A binder for this site on an Agaricomycetes 4'-phosphopantetheinyl transferase domain-containing protein faced a mixed chemical problem. The largely helical surface intersperses aromatic and aliphatic side chains with arginines, lysines and a few acids, and covering such groups means compensating for the water that the charges lose.

Target sequence: MTILGVGVDVLQLSRITSLMSRRTPERMALRILNSHELRLWSALPPDGAQRMRYIAVRWAIKEAAYKAIYHVVKPTWKELSYRTIEGQGSKPFLIYEPLDITEAVKLGQLHASVSHDGDYVFATVIAEAREDALSYVSRYLNLRPLHERARLTLS

Starting nanobody (VHH): QVQLVESGGGLVQPGGSLRLSCAASGFDLWFYAMNWVRQPPGKGLEWVSGIRLFFGTTVYADSVEGRFTIIRDNDKKMVYLQMTSLKTEDTAVYYCAKDPPHGFPGPWLDFDHEGQGTQVTVSS

Folding the sequences together gives this model.
């Protein structure tokens, strides 16, 4: 397993609450959440607490994801998703789904973890190299004489 | 209408300091990533620094990290670039740039708006 990057983000919930009291929460959601996440967010109780937490978690995770991957790909807020597999009650997972598929092949799996403690959300993201790309590179290097091997990069 | 107006450039000796300002209007600065880019003489555009929306963290090109600081004041609708330890290689026209919706700041140079620029000249 090859790690391409690690990203960490810490978010203070009270700062988000302050923002939402001065600006509409819908504008924040529209900037950060993709259509799938927006649908789930809109289904949460309107009294604000769960909706605010949903936004804060995805903000922190997507910030951490950006830090882990921006040297390899050009991410957007909407191309990152923190979601569950339908029909499973399991922990959400982070996925990168770019519109430009040449960006998708530059990354493998993203691993995410989120912790809550009082007023804080802490997110960690680890980005792996694509296993297929590593397998291809290893096979290519092993099949060619050493003096003919090219320096391979994922960029 | 989105407008970005840079100011604060000038002539400075190596090792000196300058603070560039960018006045932003026509959009809510809070909801967008903002960047500084520069164009050295006879060269193409080079990304310098960015700041993510809301309380987002700052990011810097390797060539300026530790010397430049990007600052955003959402209430005054201003973005600043505090430059210190200036080198002759920092000579360029500096532009303030707004990312497209849903973008992150970074070296991709695909901004949807930029200003007219401010000249920074670092020479003895």

All structures and effects on binding were computed, and none was tested experimentally. Residues are numbered sequentially along each chain, not by an antibody scheme. Each round modified the working design, the best variant up to that point.

## Round 1: All three binding loops

F31P/R52N/F54I/F104R underperformed the starting design in silico, and no reliable complex emerged. Binder Phe104 had rested against target Tyr66, Pro75, Thr76, Trp77 and Leu80, a largely nonpolar patch probably ill suited to arginine. The set also removed binder Arg52, which paired with target Glu63, so no single cause could be assigned.

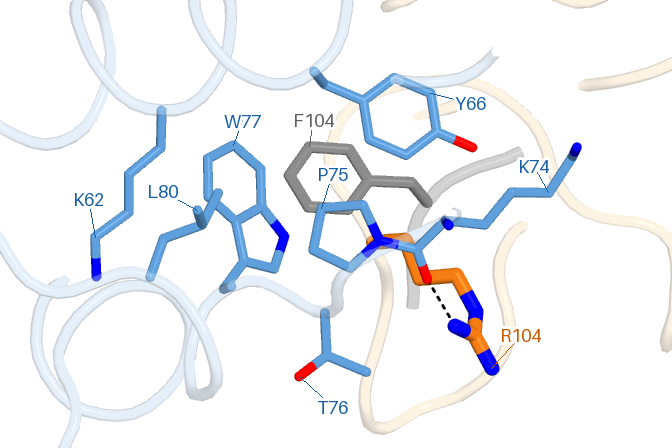
F104R near target Tyr66 and Trp77, with the old side chain gray, the new one orange and target residues blue. Throughout, dashed lines are the polar contacts of just the one model drawn; the description keeps to bonds found in a majority of the models.

## Round 2: Positions 56 and 110

The predicted effect of G56Y/D110S was negative, and the binding mode was unresolved. Serine could not reproduce the salt bridge from binder Asp110 to target Lys74. Binder Gly56 had made no consistent contact, but tyrosine may have strained its loop.

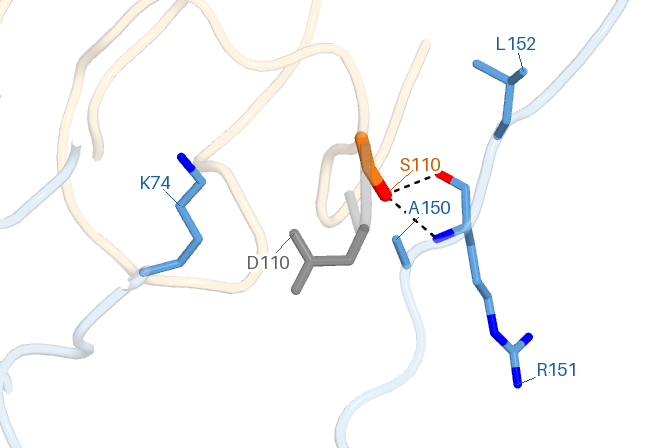
D110S beside target Lys74 and Arg151.

## Round 3: Two phenylalanines

F31L/F54G outperformed the starting design by a wide margin in silico and became the working design. Binder Leu31 kept the backbone hydrogen bond to target Arg31 and exchanged packing on target Arg23 for Met28. Binder Gly54 gave up most of the phenylalanine's contact with target Leu19, Met28, Ile32 and Trp59, while binder Trp30 and Leu53 both gained contact with target Met28. Less bulk may have let the neighboring side chains settle closer, although the substitutions were not separated.

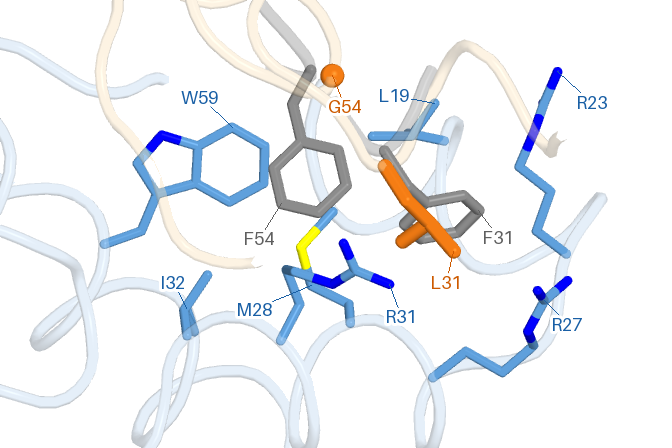
F31L/F54G among target Leu19, Met28, Arg31 and Trp59.

## Round 4: Tryptophan at 31 and 55

L31W/F55W made binding less likely, by the model. Binder Trp55 touched the same target residues as phenylalanine had: Arg15, Ile16, Leu19 and Trp59. Binder Trp31 reached target Arg23 but lost the backbone hydrogen bond to target Arg31. Binder Asp28 switched its salt bridge from target Arg27 to Arg23, and binder Leu53 left target Met28, suggesting that the larger rings displaced the loops.

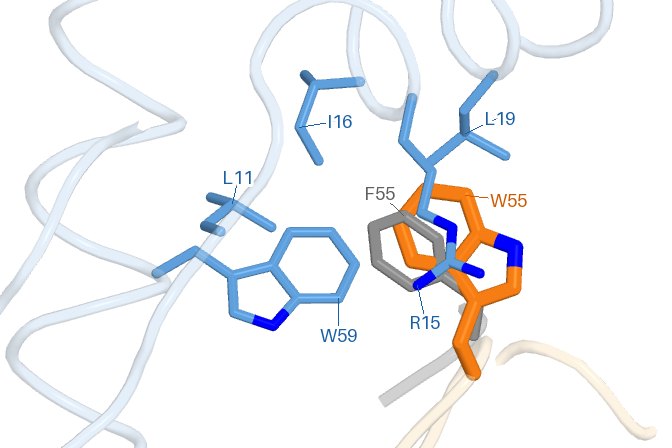
F55W beside target Arg15, Ile16, Leu19 and Trp59.

## Round 5: Positions 30, 53, 102 and 108

W30D/L53A/H102G/W108R was predicted to be severely damaging, and the variant could not be placed with confidence. Binder Trp30 had covered target Leu19, Arg23, Arg27 and Met28, while binder Leu53 met target Met28, Ile32, Trp59 and Trp77. Binder His102 and Trp108 had supplied further packing. Charged or very small replacements probably sacrificed too much of this surface.

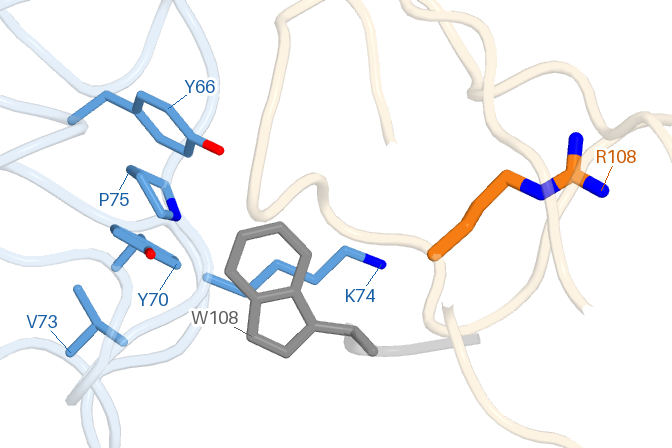
W108R laid onto the earlier design's pose, near target Tyr70 and Lys74.

## Round 6: Two aromatic positions

Y32W/W108E underperformed the working design in silico. Binder Glu108 formed a salt bridge with target Lys74 but lost the tryptophan's contacts with target Tyr66, Tyr70 and Pro75. Binder Trp32 lay against target Arg31, as tyrosine had, while binder Leu31 stopped packing there. The new charge pair apparently did not repay these losses.

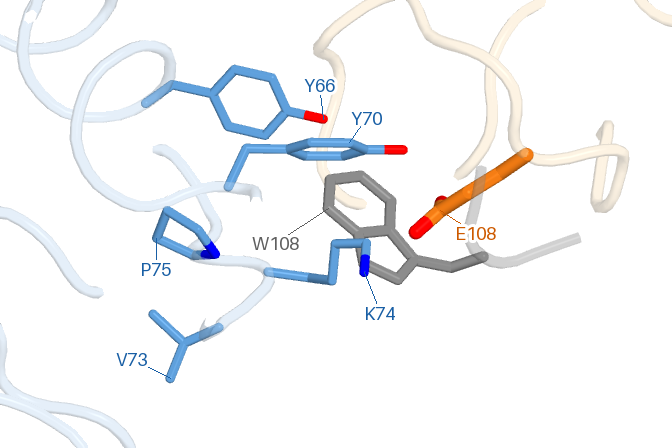
W108E with target Tyr66, Tyr70, Lys74 and Pro75.

## Round 7: Two tryptophans

With W30D/W108R, the predicted effect was strongly negative, and no dependable pose was found. These substitutions were thus harmful in the model even without the other two from round 5. Both exchanged a broad packing ring for a charge, and binder Arg108 may also have been repelled by target Lys74.

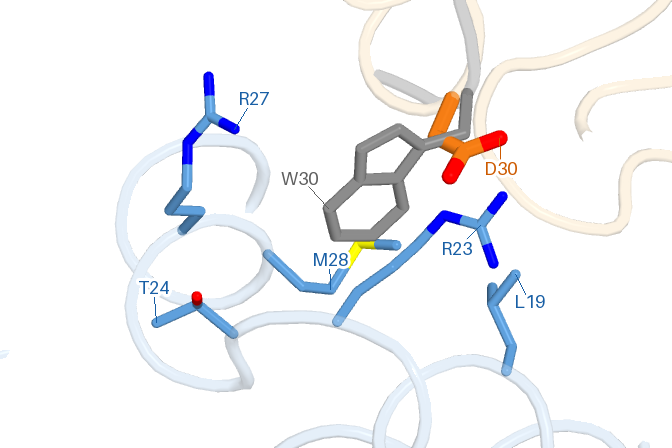
W30D superimposed on the earlier design's pose, near target Leu19, Arg23, Arg27 and Met28.

## Round 8: Polar residues in CDR1 and CDR2

L31T/Y32R/R52D/T57N left the nanobody far less likely to bind, by the model, with its placement uncertain. Binder Tyr32 had leaned on target Arg31, so arginine there risked repulsion, and threonine probably supplied less of binder Leu31's nonpolar packing. Any benefit from removing binder Arg52 near target Lys67 may have been offset by placing aspartate near target Glu63.

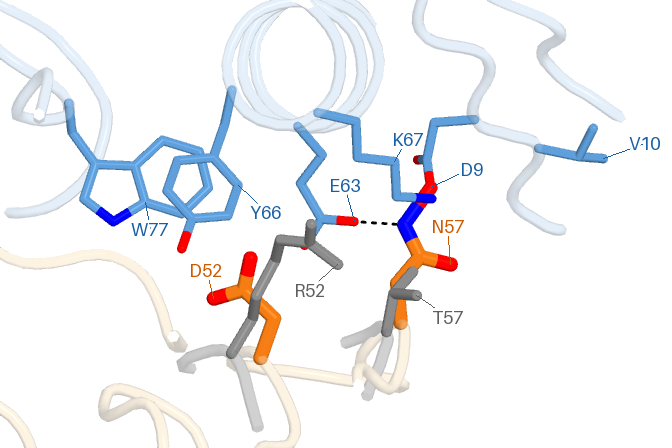
R52D/T57N near target Asp9, Glu63 and Lys67.

## Round 9: Within CDR3

F104M/D110Q was predicted to be damaging. Binder Met104 retained much of the ring's packing but no longer reached target Lys62 or Leu80, and binder Gln110 lost the salt bridge to target Lys74. The backbone hydrogen bond between binder His102 and target Trp77 also disappeared. Despite gains elsewhere, CDR3 seemed less well seated.

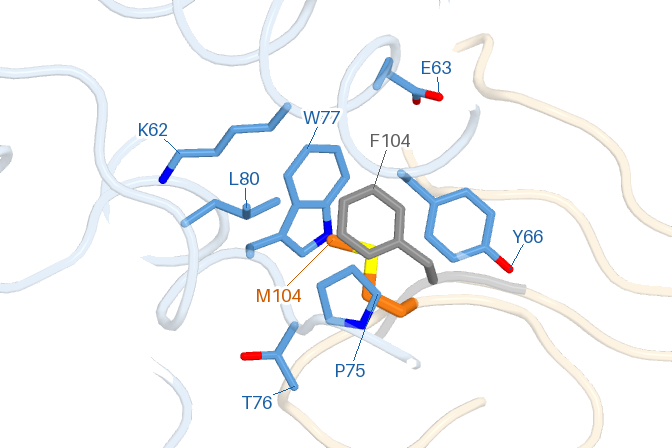
F104M among target Lys62, Tyr66, Trp77 and Leu80.

## Round 10: Redistributing charge

D28S/R52F/T57Q/H102D outperformed the working design in silico and replaced it. Binder Phe52 packed against target Glu63, Tyr66 and Trp77 without holding a positive charge beside target Lys67. Binder Gln57 added hydrogen bonds to target Asp9, Lys67 and the Val10 backbone. Binder Asp102 preserved the backbone bond to target Trp77 and lay against target Thr76 and Lys78, whereas binder Ser28 surrendered the salt bridge to target Arg27. Reduced repulsion and new hydrogen bonds plausibly contributed, but no substitution was isolated.

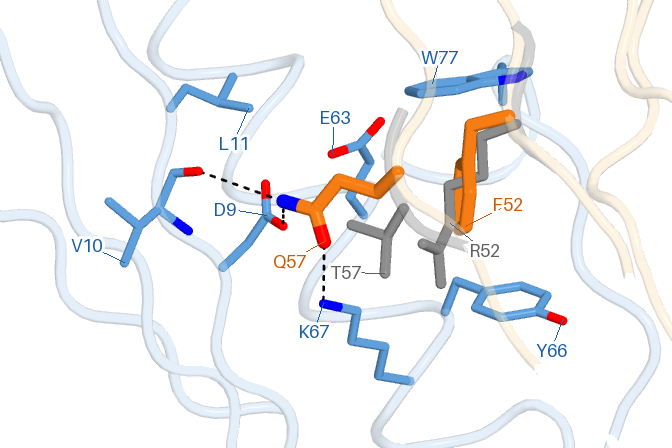
R52F/T57Q with target Asp9, Glu63, Tyr66 and Lys67.

## Round 11: Within CDR2

F52S/Q57T was predicted to be advantageous and was carried forward. Binder Ser52 replaced aromatic packing with a hydrogen bond to target Glu63. The restored binder Thr57 hydrogen-bonded to target Asp9 and Glu63, while target Tyr66 gained packing from binder Val59 and Pro105 and lost it from binder Trp108. Two small hydroxyl side chains appeared to suit this acidic spot together.

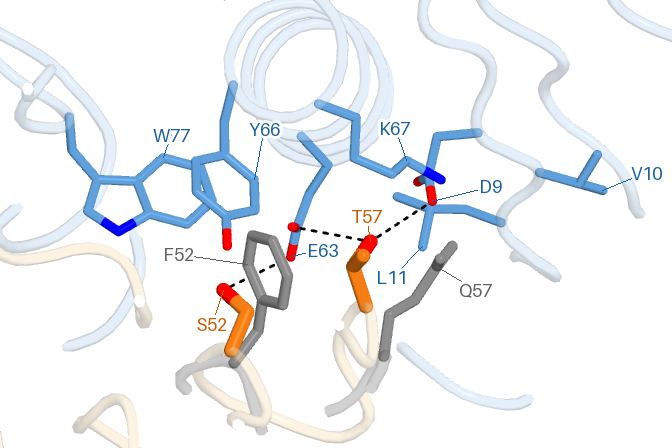
F52S/Q57T beside target Asp9, Glu63 and Lys67.

## Round 12: Positions 31 and 57

L31V/T57R greatly underperformed the new working design in silico, giving no trustworthy complex. Although arginine could complement target Asp9 and Glu63, it was much longer than binder Thr57 and would lie near target Lys67. Valine may also have fallen short of target Arg27 and Met28, which binder Leu31 had reached.

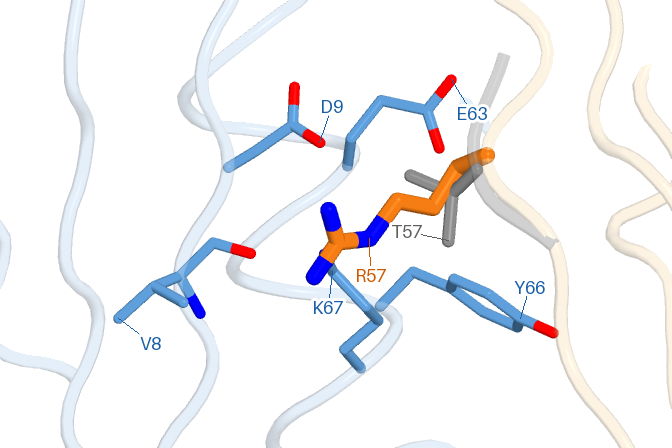
T57R laid onto the earlier design's pose, near target Asp9, Glu63 and Lys67.

## Round 13: Positions 28 and 102

For S28R/D102E, the predicted effect was strongly negative, and the interface was undefined. Binder Ser28 had hydrogen-bonded to target Arg27, where another arginine could be repelled. Glutamate kept binder Asp102's charge and could in principle keep its backbone bond to target Trp77, so the contacts offered no clear explanation at that position.

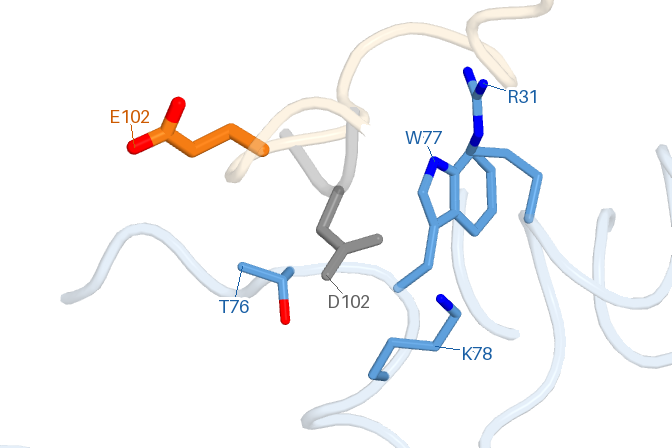
D102E beside target Thr76, Trp77 and Lys78.

## Round 14: Positions 28 and 53

The S28M/L53I variant was less likely to bind, by the model. Binder Met28 exchanged the hydrogen bond to target Arg27 for packing. Binder Ile53 kept target Ile32 and Trp77 but lost target Met28, Arg31 and Trp59, and binder Phe55 withdrew from target Ile16 and Trp59. Branching nearer the backbone may have spoiled the fit despite similar hydrophobicity.

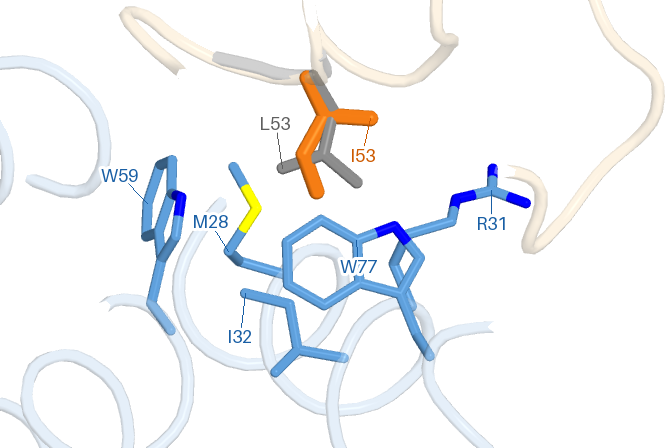
L53I among target Met28, Ile32, Trp59 and Trp77.

## Round 15: Nonpolar residues in CDR3

D102F/G106V was predicted to be highly damaging, and its orientation remained unsettled. Phenylalanine removed the binder's negative charge beside target Lys78. Binder Gly106 had only grazed target Tyr66, but valine may have prevented a backbone turn that glycine allowed.

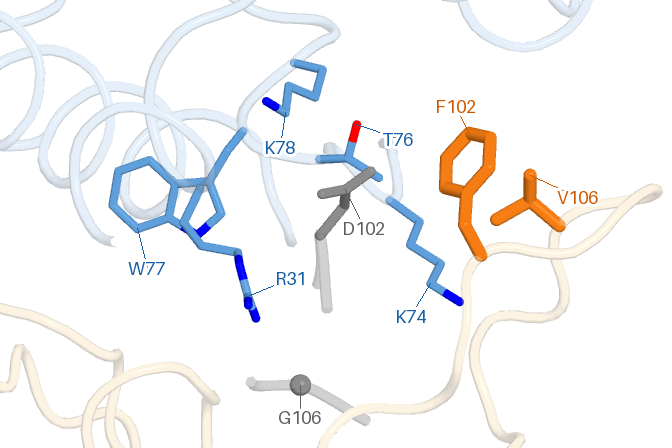
D102F/G106V overlaid on the earlier design's pose, near target Thr76, Trp77 and Lys78.

## Round 16: Around target Tyr66

S52G/V59W/F104L/P105D underperformed heavily in silico and yielded no credible pose. Binder Val59, Phe104 and Pro105 had all touched target Tyr66, so changing their shapes together probably disrupted that cluster. Glycine also removed the binder Ser52 hydroxyl that bonded to target Glu63.

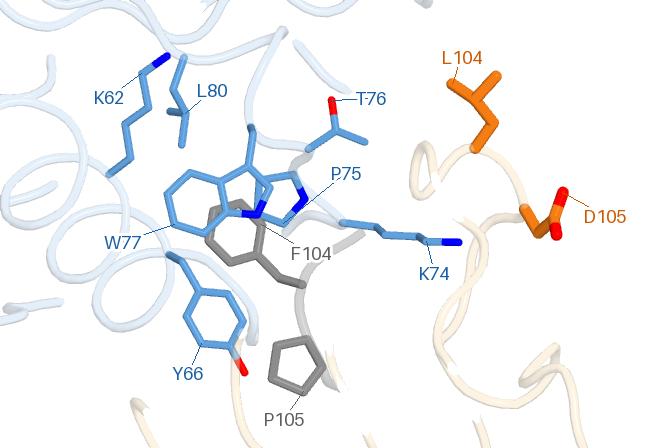
F104L/P105D laid onto the earlier design's pose, near target Tyr66, Pro75 and Trp77.

## The final design and the target's preferences

The best design overall came from round 11 and far outperformed the start in silico, differing from it by D28S/F31L/R52S/F54G/H102D.

Final sequence: QVQLVESGGGLVQPGGSLRLSCAASGFSLWLYAMNWVRQPPGKGLEWVSGISLGFGTTVYADSVEGRFTIIRDNDKKMVYLQMTSLKTEDTAVYYCAKDPPDGFPGPWLDFDHEGQGTQVTVSS

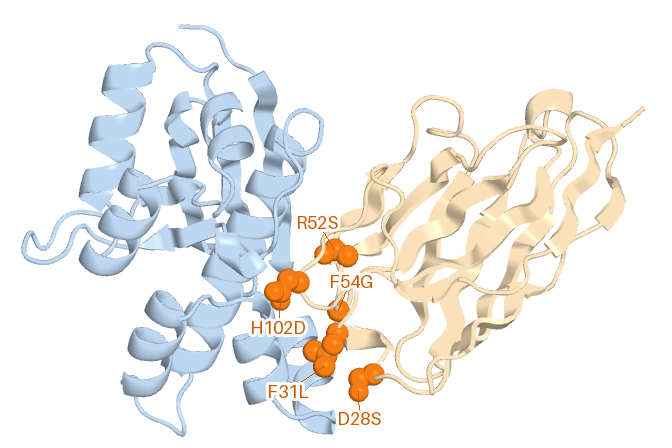
The final complex, with the target pale blue, the binder pale orange and side chains that differ from the start as orange spheres.

The predictions favored two areas of nonpolar packing. In one, binder Trp30, Leu31, Leu53 and Phe55 covered the surface around target Leu19, Met28 and Trp59, with leucine preferred at binder positions 31 and 53 and glycine at 54. In the other, the rings of binder Phe104 and Trp108 spanned target Tyr66, Tyr70, Pro75 and Trp77, supported by binder Val59 and Pro105.

Among polar groups, the model favored small hydroxyl side chains at binder positions 52 and 57, facing target Glu63 and Asp9, and binder Ser28 beside target Arg27. Aspartates at binder positions 102 and 110 suited the surroundings of target Lys78 and Lys74. The predictions argued against charges in place of the aromatic anchors, arginine near the target's basic residues, and added bulk at binder Gly56 or Gly106. Because every round combined substitutions, these preferences for individual positions remain inferences.